The target is the flagellar motor protein MotB from Bacteroidota, or possibly one domain of it. The site considered here is a partly helical surface with adjoining loops, mixing hydrophobic and charged side chains, and the binder is a nanobody (VHH).

Target sequence: MQDTKLLFFFFLTGSMFTLQAQKMNAPSSQADKPIDIIKVYEMVVAEGYESSQIFETLATENFYLSNFEEAKKWFEKLFALNPNPEPLAYYRYAKSLEALKDLEKANQYLALYNSKLNK

Starting nanobody: QVQLVETGGGLVQPGGSLRLSCTASGFTFSKSIMTWYRQAPGKQRELVAVISSKGDKKNYTDSVRGRFTISRDNTKNMVYLQMNSLKPEDTAVYYCNVLFGNSWGQGTQVTVSS

In silico complex, binder last:
């Protein structure tokens, strides 16, 4: 089975949106955005498609939108599927937990993130 | 082999309407998320509408929300795009596809011009 489904997620959003990952935290002058990538990826998951790339995209997009409960949910699904994701996933998860006042777990994941940087 | 045939394009004045049709074969249509894309000259192809396999969930880009309606007929393996209140910026070649599909039809030209 080809992984073509995963490669096209970047194509769905016009690559700028997914690859740049919220280049502008609050694009106040954007009158016309591409299709809502979060809604499309949620539809993909609801149809039974699961991958670390899908969960990482959902987690990261929600994180940059400050949707921290949703970001937490998708990071937890990411870690359940791929226990060794890119180190920045641990950082964003920790900051999501921090925003949600789960400080003990946030500190644990910040320590994990820092350990990945030191190798 | 995936085959996609788009029809229904044409030349229309601003404010007009067109209904695009897409006939699909070579995959299990009723289990597939279907999409409409468009590509304006000099631009990348962009996803403008998506519909779930059962047709019960739909999403659109903001520029077409409220003006375009995606629909499907799983008994005929067809997906449609009803385009109302057309604007010059809607001018593009329109393509249907299965979500994540690698095969493209020839598309159908929509030209909105005063």
């Amino acid at each position: 089975m080809q992984d073509t489904k995963l490669l096209f997620f970047f194509f769905l959003t016009g690559s700028m949106f997914t690859l740049q990952a919220q280049k502008m935290n609050a694009p106040s002058s954007q009158a016309d955005k591409p299709i809502d990538i979060i809604k499309v990826y949620e539809m993909v998951v609801a149809e039974g498609y699961e991958s670390s790339q899908i969960f990482e995209t959902l987690a990261t997009e929600n994180f940059y939108l400050s949707n921290f409960e949703e970001a937490k949910k998708w990071f937890e699904k990411l870690f359940a599927l791929n226990p060794n994701p890119e180190p920045l996933a641990y950082y964003r998860y920790a900051k999501s937990l921090e925003a949600l006042k789960d400080l003990e777990k946030a500190n644990q994941y910040l320590a994990l993130y820092n350990s990945k940087l030191n190798k | 082999q995936v085959q996609l045939v788009e029809t229904g394009g044409g030349l229309v004045q601003p404010g007009g309407s067109l209904r695009l049709s897409c006939t699909a074969s070579g995959f299990t249509f009723s289990k597939s998320i279907m999409t409409w894309y468009r590509q304006a000259p000099g631009k990348q192809r962009e996803l403008v509408a998506v519909i779930s396999s059962k047709g019960d969930k739909k999403n659109y880009t903001d520029s077409v929300r409220g003006r375009f309606t995606i629909s499907r007929d799983n008994t005929k393996n067809m997906v449609y795009l009803q385009m109302n209140s057309l604007k010059p910026e809607d001018t593009a070649v329109y393509y249907c596809n299965v979500l994540f599909g690698n095969s493209w039809g020839q598309g159908t030209q929509v030209t909105v011009s005063s």

All structures and binding outcomes here are computed, and none has been measured. Numbering runs sequentially along each chain, without an antibody scheme. Each variant is built on and compared with the reference, the best design so far, which is initially the starting nanobody.

## Phe100 to Tyr, Gly101 to Arg

What happens when the binder's CDR3 takes both Phe100 to Tyr and Gly101 to Arg?

The pair is predicted to be harmful and is dropped. In the reference, Phe100 only grazes target Val44, and Gly101 has no stable contact. The variant cannot be placed reliably on the target, so its contacts offer no explanation.

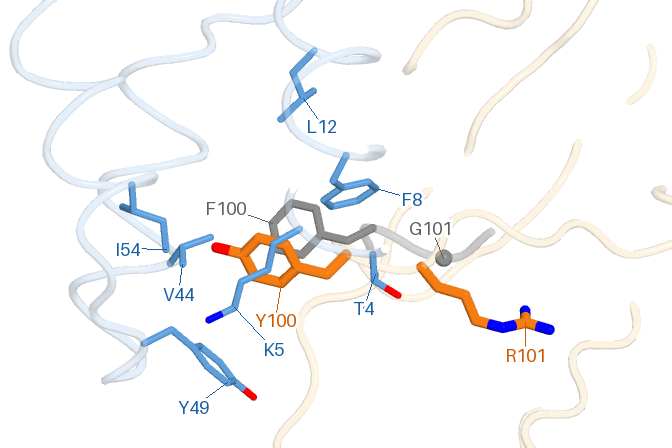
Phe100 to Tyr and Gly101 to Arg, with old side chains gray, new ones orange, and target residues, including Val44, Tyr49 and Ile54, blue. Only one of the repeated predictions is pictured each time, with dashes for its possible hydrogen bonds; a bond that most other predictions lack is treated as absent in the text.

## Phe100 to Asn

How does the binder fare with Phe100 to Asn alone?

This substitution is predicted to be harmful, and the reference stands. A small polar amide replaces the ring beside target Val44, and no dependable complex emerges. The ring may matter more than its light contact suggests.

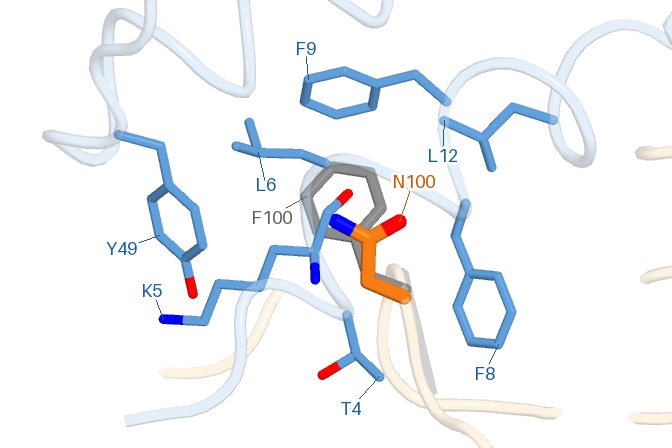
Phe100 to Asn, overlaid on the reference pose near target Phe8, Leu12 and Tyr49.

## Phe100 to Tyr

What does Phe100 to Tyr do when binder Gly101 is left alone?

It is predicted to be harmful, so Phe stays. Tyr adds only a hydroxyl to the ring that brushes target Val44, yet the binder's placement becomes uncertain. Together with the Asn result, this suggests that polar groups suit the position poorly.

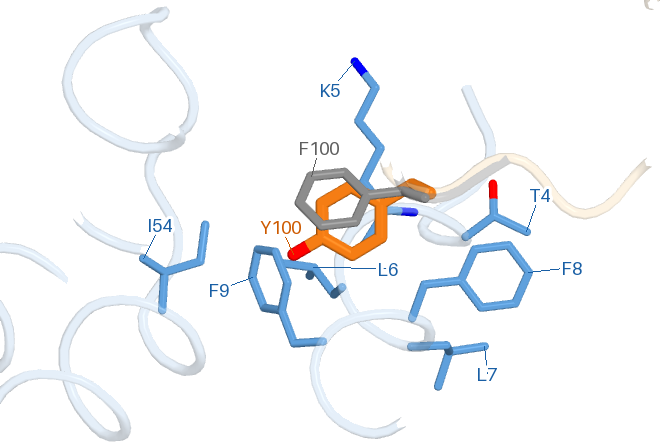
Phe100 to Tyr, overlaid on the reference pose near target Phe8, Phe9 and Ile54.

## Leu99 to Met

What follows from changing Leu99 to Met in the binder's CDR3?

The change is predicted to be helpful, and this variant becomes the reference. Leu99 rests against target Val40, whereas Met99 meets target Val44, and binder Val50 picks up Val40. The flexible, unbranched Met may fit this hydrophobic helix face more easily. In the new reference, binder Phe100 also lies against target Val44 and Ile54.

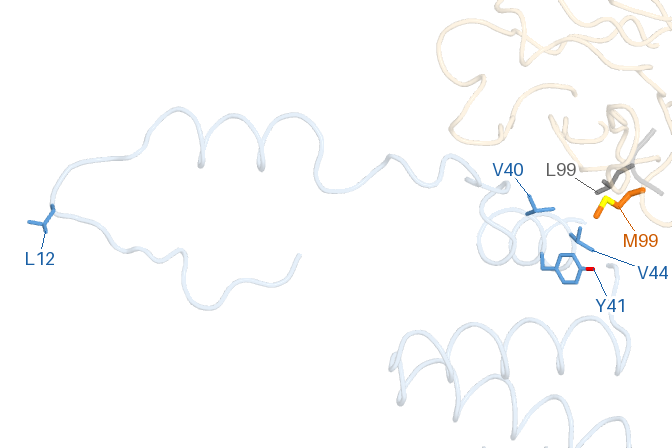
Leu99 to Met beside target Val40, Tyr41 and Val44.

## Ile33 to Leu, Ser53 to Glu

How does the binder respond to Ile33 to Leu in CDR1 with Ser53 to Glu in CDR2?

Together they are predicted to be very harmful, and neither is kept. Ile33 sits against target Val44, Glu47 and Tyr49, while Ser53 hydrogen-bonds to Glu47. The variant has no reliable binding geometry. The new Glu could repel Glu47, or Leu could fit poorly, but the effects are not separated.

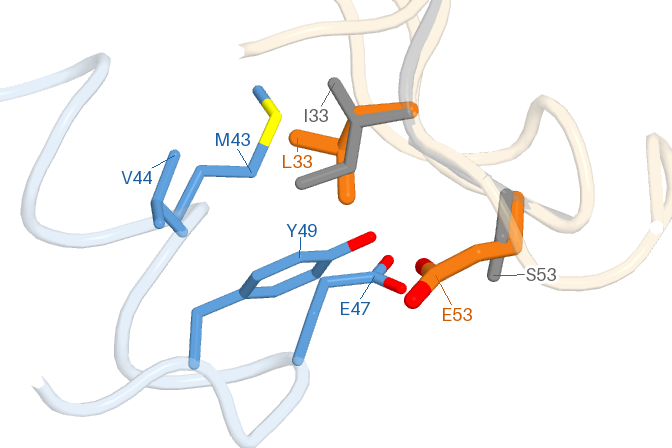
Ile33 to Leu and Ser53 to Glu, overlaid on the reference pose by target Met43, Val44, Glu47 and Tyr49.

## Ser53 to Ala, Phe100 to Val

What is the effect of pairing Ser53 to Ala with Phe100 to Val in the binder?

The effect is predicted to be strongly harmful, leaving the reference unchanged. Ala lacks the hydroxyl that Ser53 offers target Glu47, and Val has less reach than Phe toward target Val44 and Ile54. Either loss might explain why no convincing complex is found.

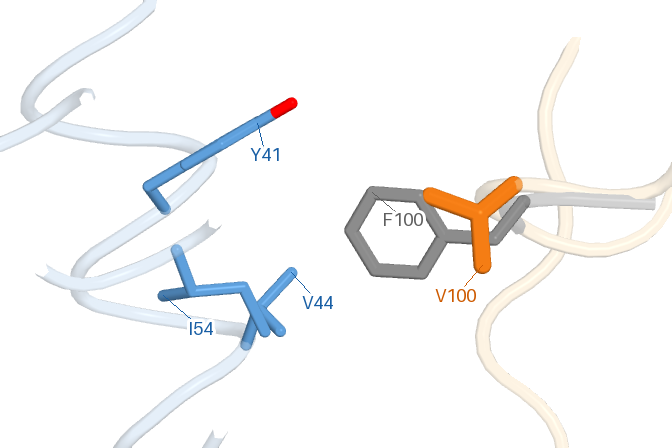
Phe100 to Val, overlaid on the reference pose among target Tyr41, Val44 and Ile54.

## Ser32 to Arg, Ser53 to Lys

Where do Ser32 to Arg in CDR1 and Ser53 to Lys in CDR2 take the binder?

They are predicted to be helpful, and both enter the reference. Arg32, like the Ser before it, only skims target Tyr49. Lys53 keeps the hydrogen bond from its own backbone to target Glu47, bonds to that residue's backbone and lies against it. Elsewhere, binder Ile33 gains a backbone hydrogen bond to target Tyr49, while binder Lys57 and Asn59 meet target Met43 and Val40, respectively.

Positive charge near an acidic residue is a plausible advantage, although neither substitution can be credited alone.

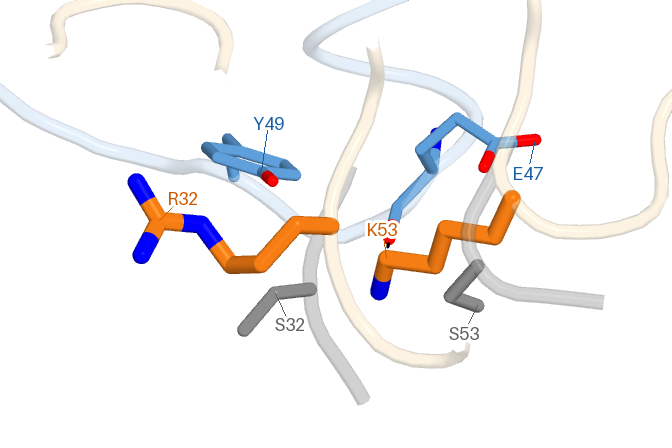
Ser32 to Arg and Ser53 to Lys with target Glu47 and Tyr49.

## Asn59 to Arg, Phe100 to Arg

What if the binder receives Asn59 to Arg in CDR2 along with Phe100 to Arg?

This combination is predicted to be very harmful and is set aside. Asn59 touches target Val40, and Phe100 now nestles among target Tyr41, Val44, Tyr49 and Ile54. Both substitutions bring charge to largely nonpolar surfaces, which may be why the variant finds no clear position.

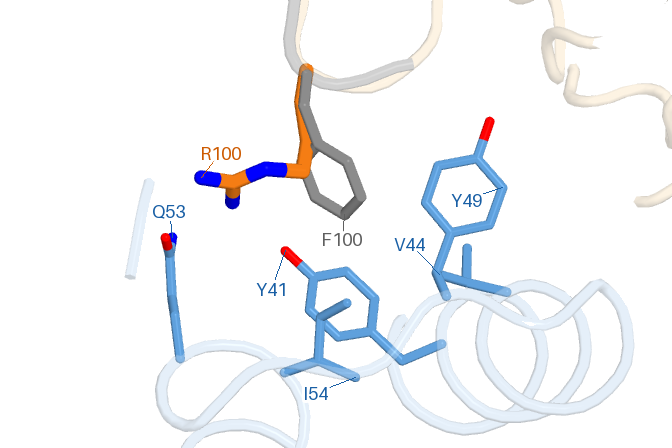
Phe100 to Arg, overlaid on the reference pose among target Tyr41, Val44, Tyr49 and Ile54.

## Ser52 to Lys, Phe100 to Val

How do Ser52 to Lys in CDR2 and Phe100 to Val affect the binder?

They are predicted to be severely harmful, so the reference holds. Ser52 lies just within reach of target Met43 and Glu47, where a long Lys may crowd the interface. Val probably underfills the space that Phe100 occupies. With the variant's placement unresolved, both ideas remain inferences.

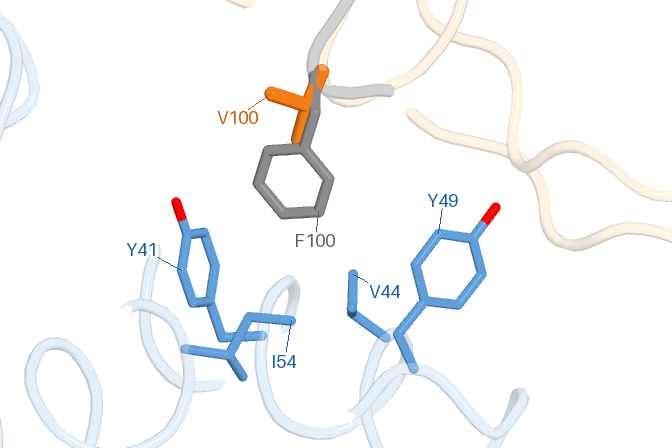
Phe100 to Val, superimposed on the reference pose with target Tyr41, Val44, Tyr49 and Ile54.

## Ser52 to Tyr, Phe100 to Trp

What comes of changing binder Ser52 to Tyr and Phe100 to Trp?

The larger side chains are predicted to be very harmful as a pair and are discarded. No trustworthy complex results. Trp is aromatic but may be too broad for the space between target Tyr41 and Tyr49, and the new Tyr may lack room beside target Met43 and Glu47.

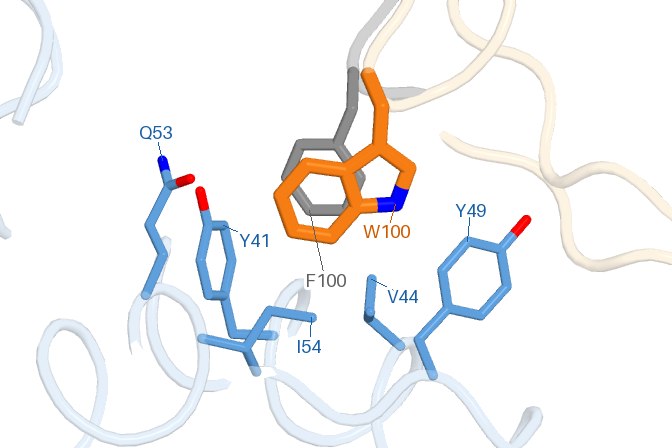
Phe100 to Trp, overlaid on the reference pose near target Tyr41, Val44, Tyr49 and Ile54.

## Ile33 to Arg, Asn59 to Asp

How does a binder carrying Ile33 to Arg and Asn59 to Asp compare with the reference?

These substitutions are predicted to be strongly harmful and go no further. Ile33 fits against target Met43, Val44, Glu47 and Tyr49, and Asn59 against Val40, whereas the variant's contacts are uncertain. Arg could in principle pair with Glu47, but the cost of burying charge at these positions may outweigh that.

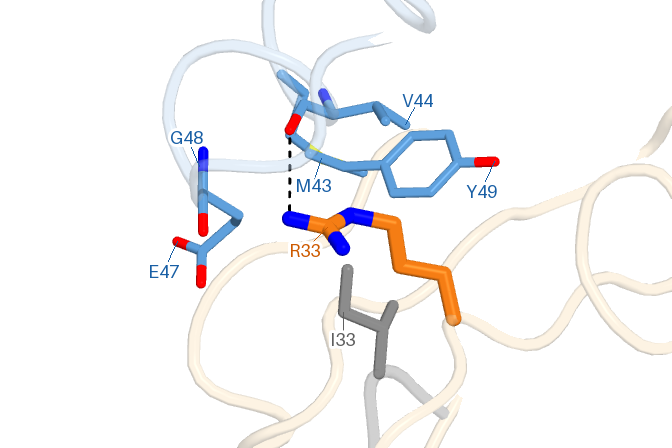
Ile33 to Arg beside target Met43, Val44, Glu47 and Tyr49.

## Phe100 to Met

What does the single binder substitution Phe100 to Met do?

Even alone it is predicted to be very harmful, and Phe is retained. The ring's packing with target Tyr41, Val44, Tyr49 and Ile54 gives way to an ill-defined complex. Since Met is also nonpolar, hydrophobicity seems insufficient, and the flat, rigid shape of Phe probably matters.

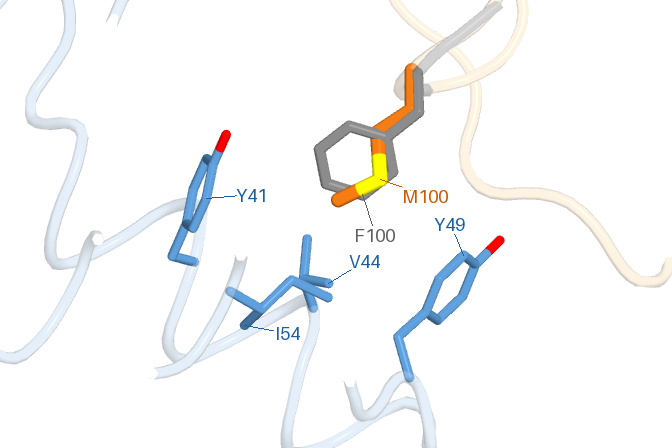
Phe100 to Met, overlaid on the reference pose among target Tyr41, Val44, Tyr49 and Ile54.

## Lys53 to Asp, Phe100 to Arg

What results when Lys53 to Asp accompanies Phe100 to Arg in the binder?

The pairing is predicted to be severely harmful and is not adopted. Asp puts negative charge where Lys53 engages target Glu47, and Arg removes the ring from the patch around target Val44. Either could account for the lack of a settled binding mode.

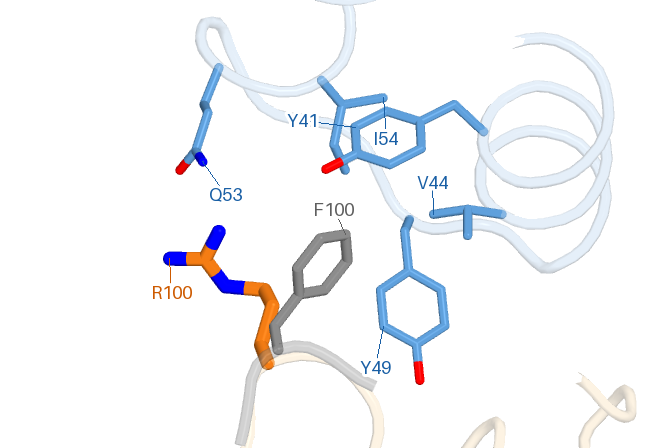
Phe100 to Arg, superimposed on the reference pose with target Tyr41, Val44, Tyr49 and Ile54.

## Ile33 to Gln, Lys53 to Asn

How does the binder do with two amides, Ile33 to Gln and Lys53 to Asn?

This exchange is predicted to be very harmful, and the reference remains. The variant cannot be positioned with confidence. Gln brings polarity to the contact with target Met43 and Val44, while Asn lacks the length and charge that Lys presents to target Glu47. Both may contribute.

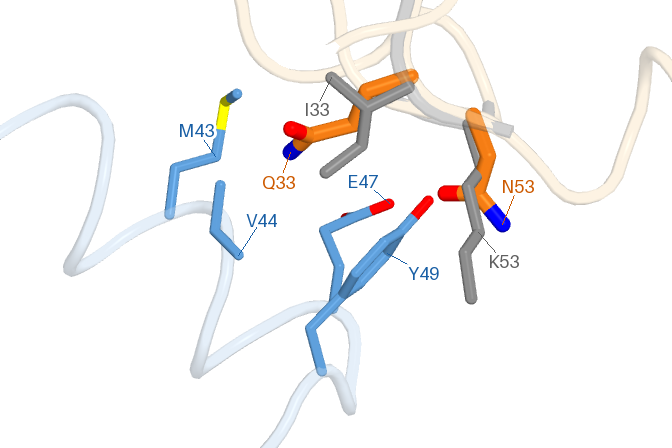
Ile33 to Gln and Lys53 to Asn, overlaid on the reference pose by target Met43, Val44, Glu47 and Tyr49.

## Ser52 to Asp

What is the consequence of binder Ser52 to Asp by itself?

Asp is predicted to be strongly harmful here, so Ser stays. Ser52 makes only glancing contact with target Met43 and Glu47, yet replacing it leaves no credible complex. Repulsion from Glu47 is possible, though limited space would also fit the variants carrying Lys or Tyr here.

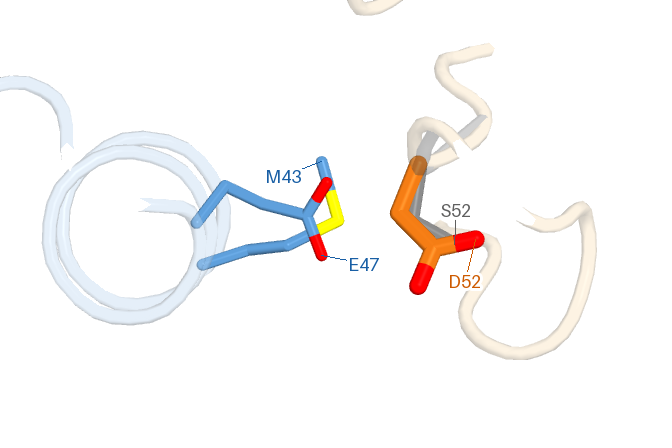
Ser52 to Asp, overlaid on the reference pose next to target Met43 and Glu47.

## Lys57 to Thr, Asn59 to Phe

What happens with Lys57 to Thr and Asn59 to Phe, both in the binder's CDR2?

The two are predicted to be helpful, making this variant the reference. Thr57 keeps the contact that Lys makes with target Met43. Where Asn59 meets only target Val40, Phe59 spreads across Lys33, Ile35, Lys39, Val40 and Met43.

The binder also shifts. Its framework Tyr60 now leans on target Asp32 and forms backbone-to-backbone hydrogen bonds with target Lys33 and Ile35, while binder Val50 loses target Val40 and Met43. The new ring plausibly covers hydrophobic surface between loop and helix, but its share cannot be separated from that of Thr57.

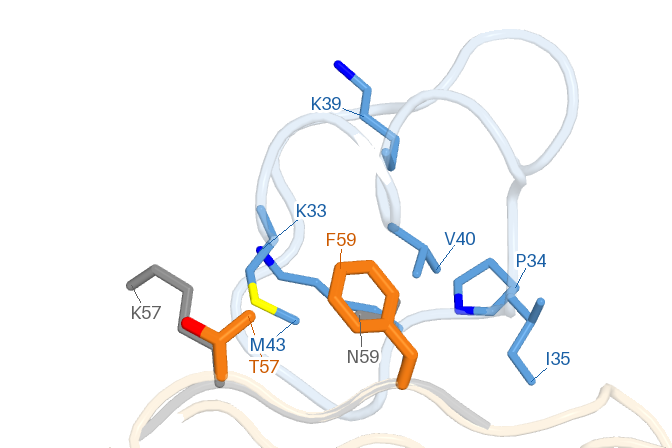
Lys57 to Thr and Asn59 to Phe, with the old binder overlaid on the new pose, near target Lys33, Ile35, Lys39, Val40 and Met43.

## Ile33 to Leu, Thr57 to Phe

How do Ile33 to Leu and Thr57 to Phe change the binder's standing?

They are predicted to be very harmful and are left out. Ile33 lies against target Met43, Val44, Glu47 and Tyr49, and Thr57 against Met43, but the variant has no well-defined placement. Leu branches differently from Ile, and Phe is much bulkier than Thr, so a mismatch in shape is plausible at either position.

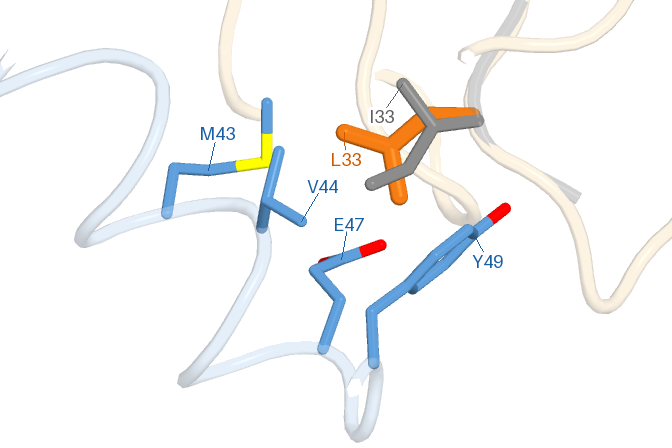
Ile33 to Leu, overlaid on the reference pose with target Met43, Val44, Glu47 and Tyr49.

## Arg32 to Tyr, Ser52 to Tyr

What do Arg32 to Tyr and Ser52 to Tyr do to the binder?

Jointly they are predicted to be severely harmful, and the reference is kept. Arg32 by now hydrogen-bonds to target Tyr49, and Ser52 still brushes target Met43 and Glu47. Losing the Arg bond or crowding position 52 could explain why no reliable complex appears.

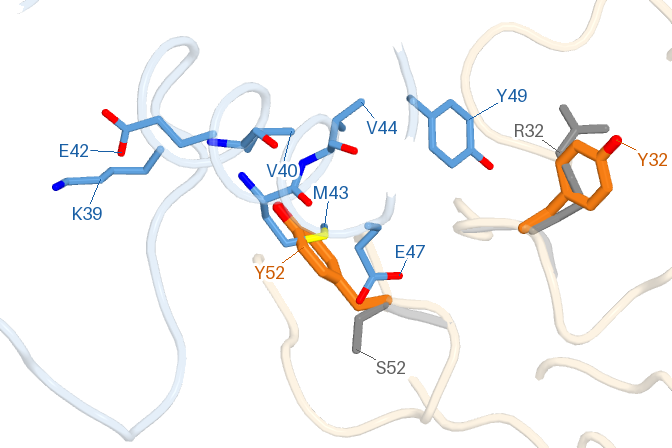
Arg32 to Tyr and Ser52 to Tyr, overlaid on the reference pose near target Met43, Glu47 and Tyr49.

## What the target wants

The best design carries Ser32 to Arg, Ser53 to Lys, Lys57 to Thr, Asn59 to Phe and Leu99 to Met. It is predicted to be far better than the start, with a confidently modelled interface.

Its sequence is: QVQLVETGGGLVQPGGSLRLSCTASGFTFSKRIMTWYRQAPGKQRELVAVISKKGDTKFYTDSVRGRFTISRDNTKNMVYLQMNSLKPEDTAVYYCNVMFGNSWGQGTQVTVSS

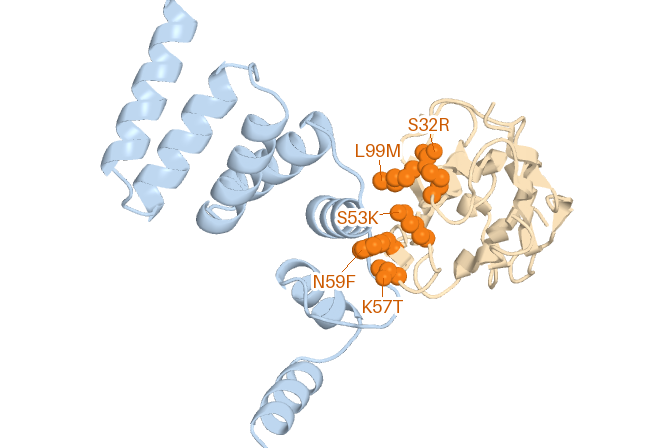
The whole final complex, with the target pale blue, the binder pale orange and side chains that differ from the start as orange spheres.

The predictions favor hydrophobic cover around target Val44, supplied by binder Ile33, Met99 and Phe100. The case for Phe100 is clearest, since Tyr, Asn and Met each fare worse alone. Every variant lacking Ile33 also fares far worse, though always with a second substitution. Toward target Ile35 and Met43, the favored binder pair is Phe59 with Thr57, accompanied by backbone bonding from Tyr60 to the target loop.

Near target Glu47 and Tyr49, the predictions favor binder Lys53 and Arg32 together, with a small Ser at 52. They argue against acidic residues at binder positions 52 and 53, bulk at 52, and polar or charged replacements at 33 and 100, although much of that advice rests on paired substitutions.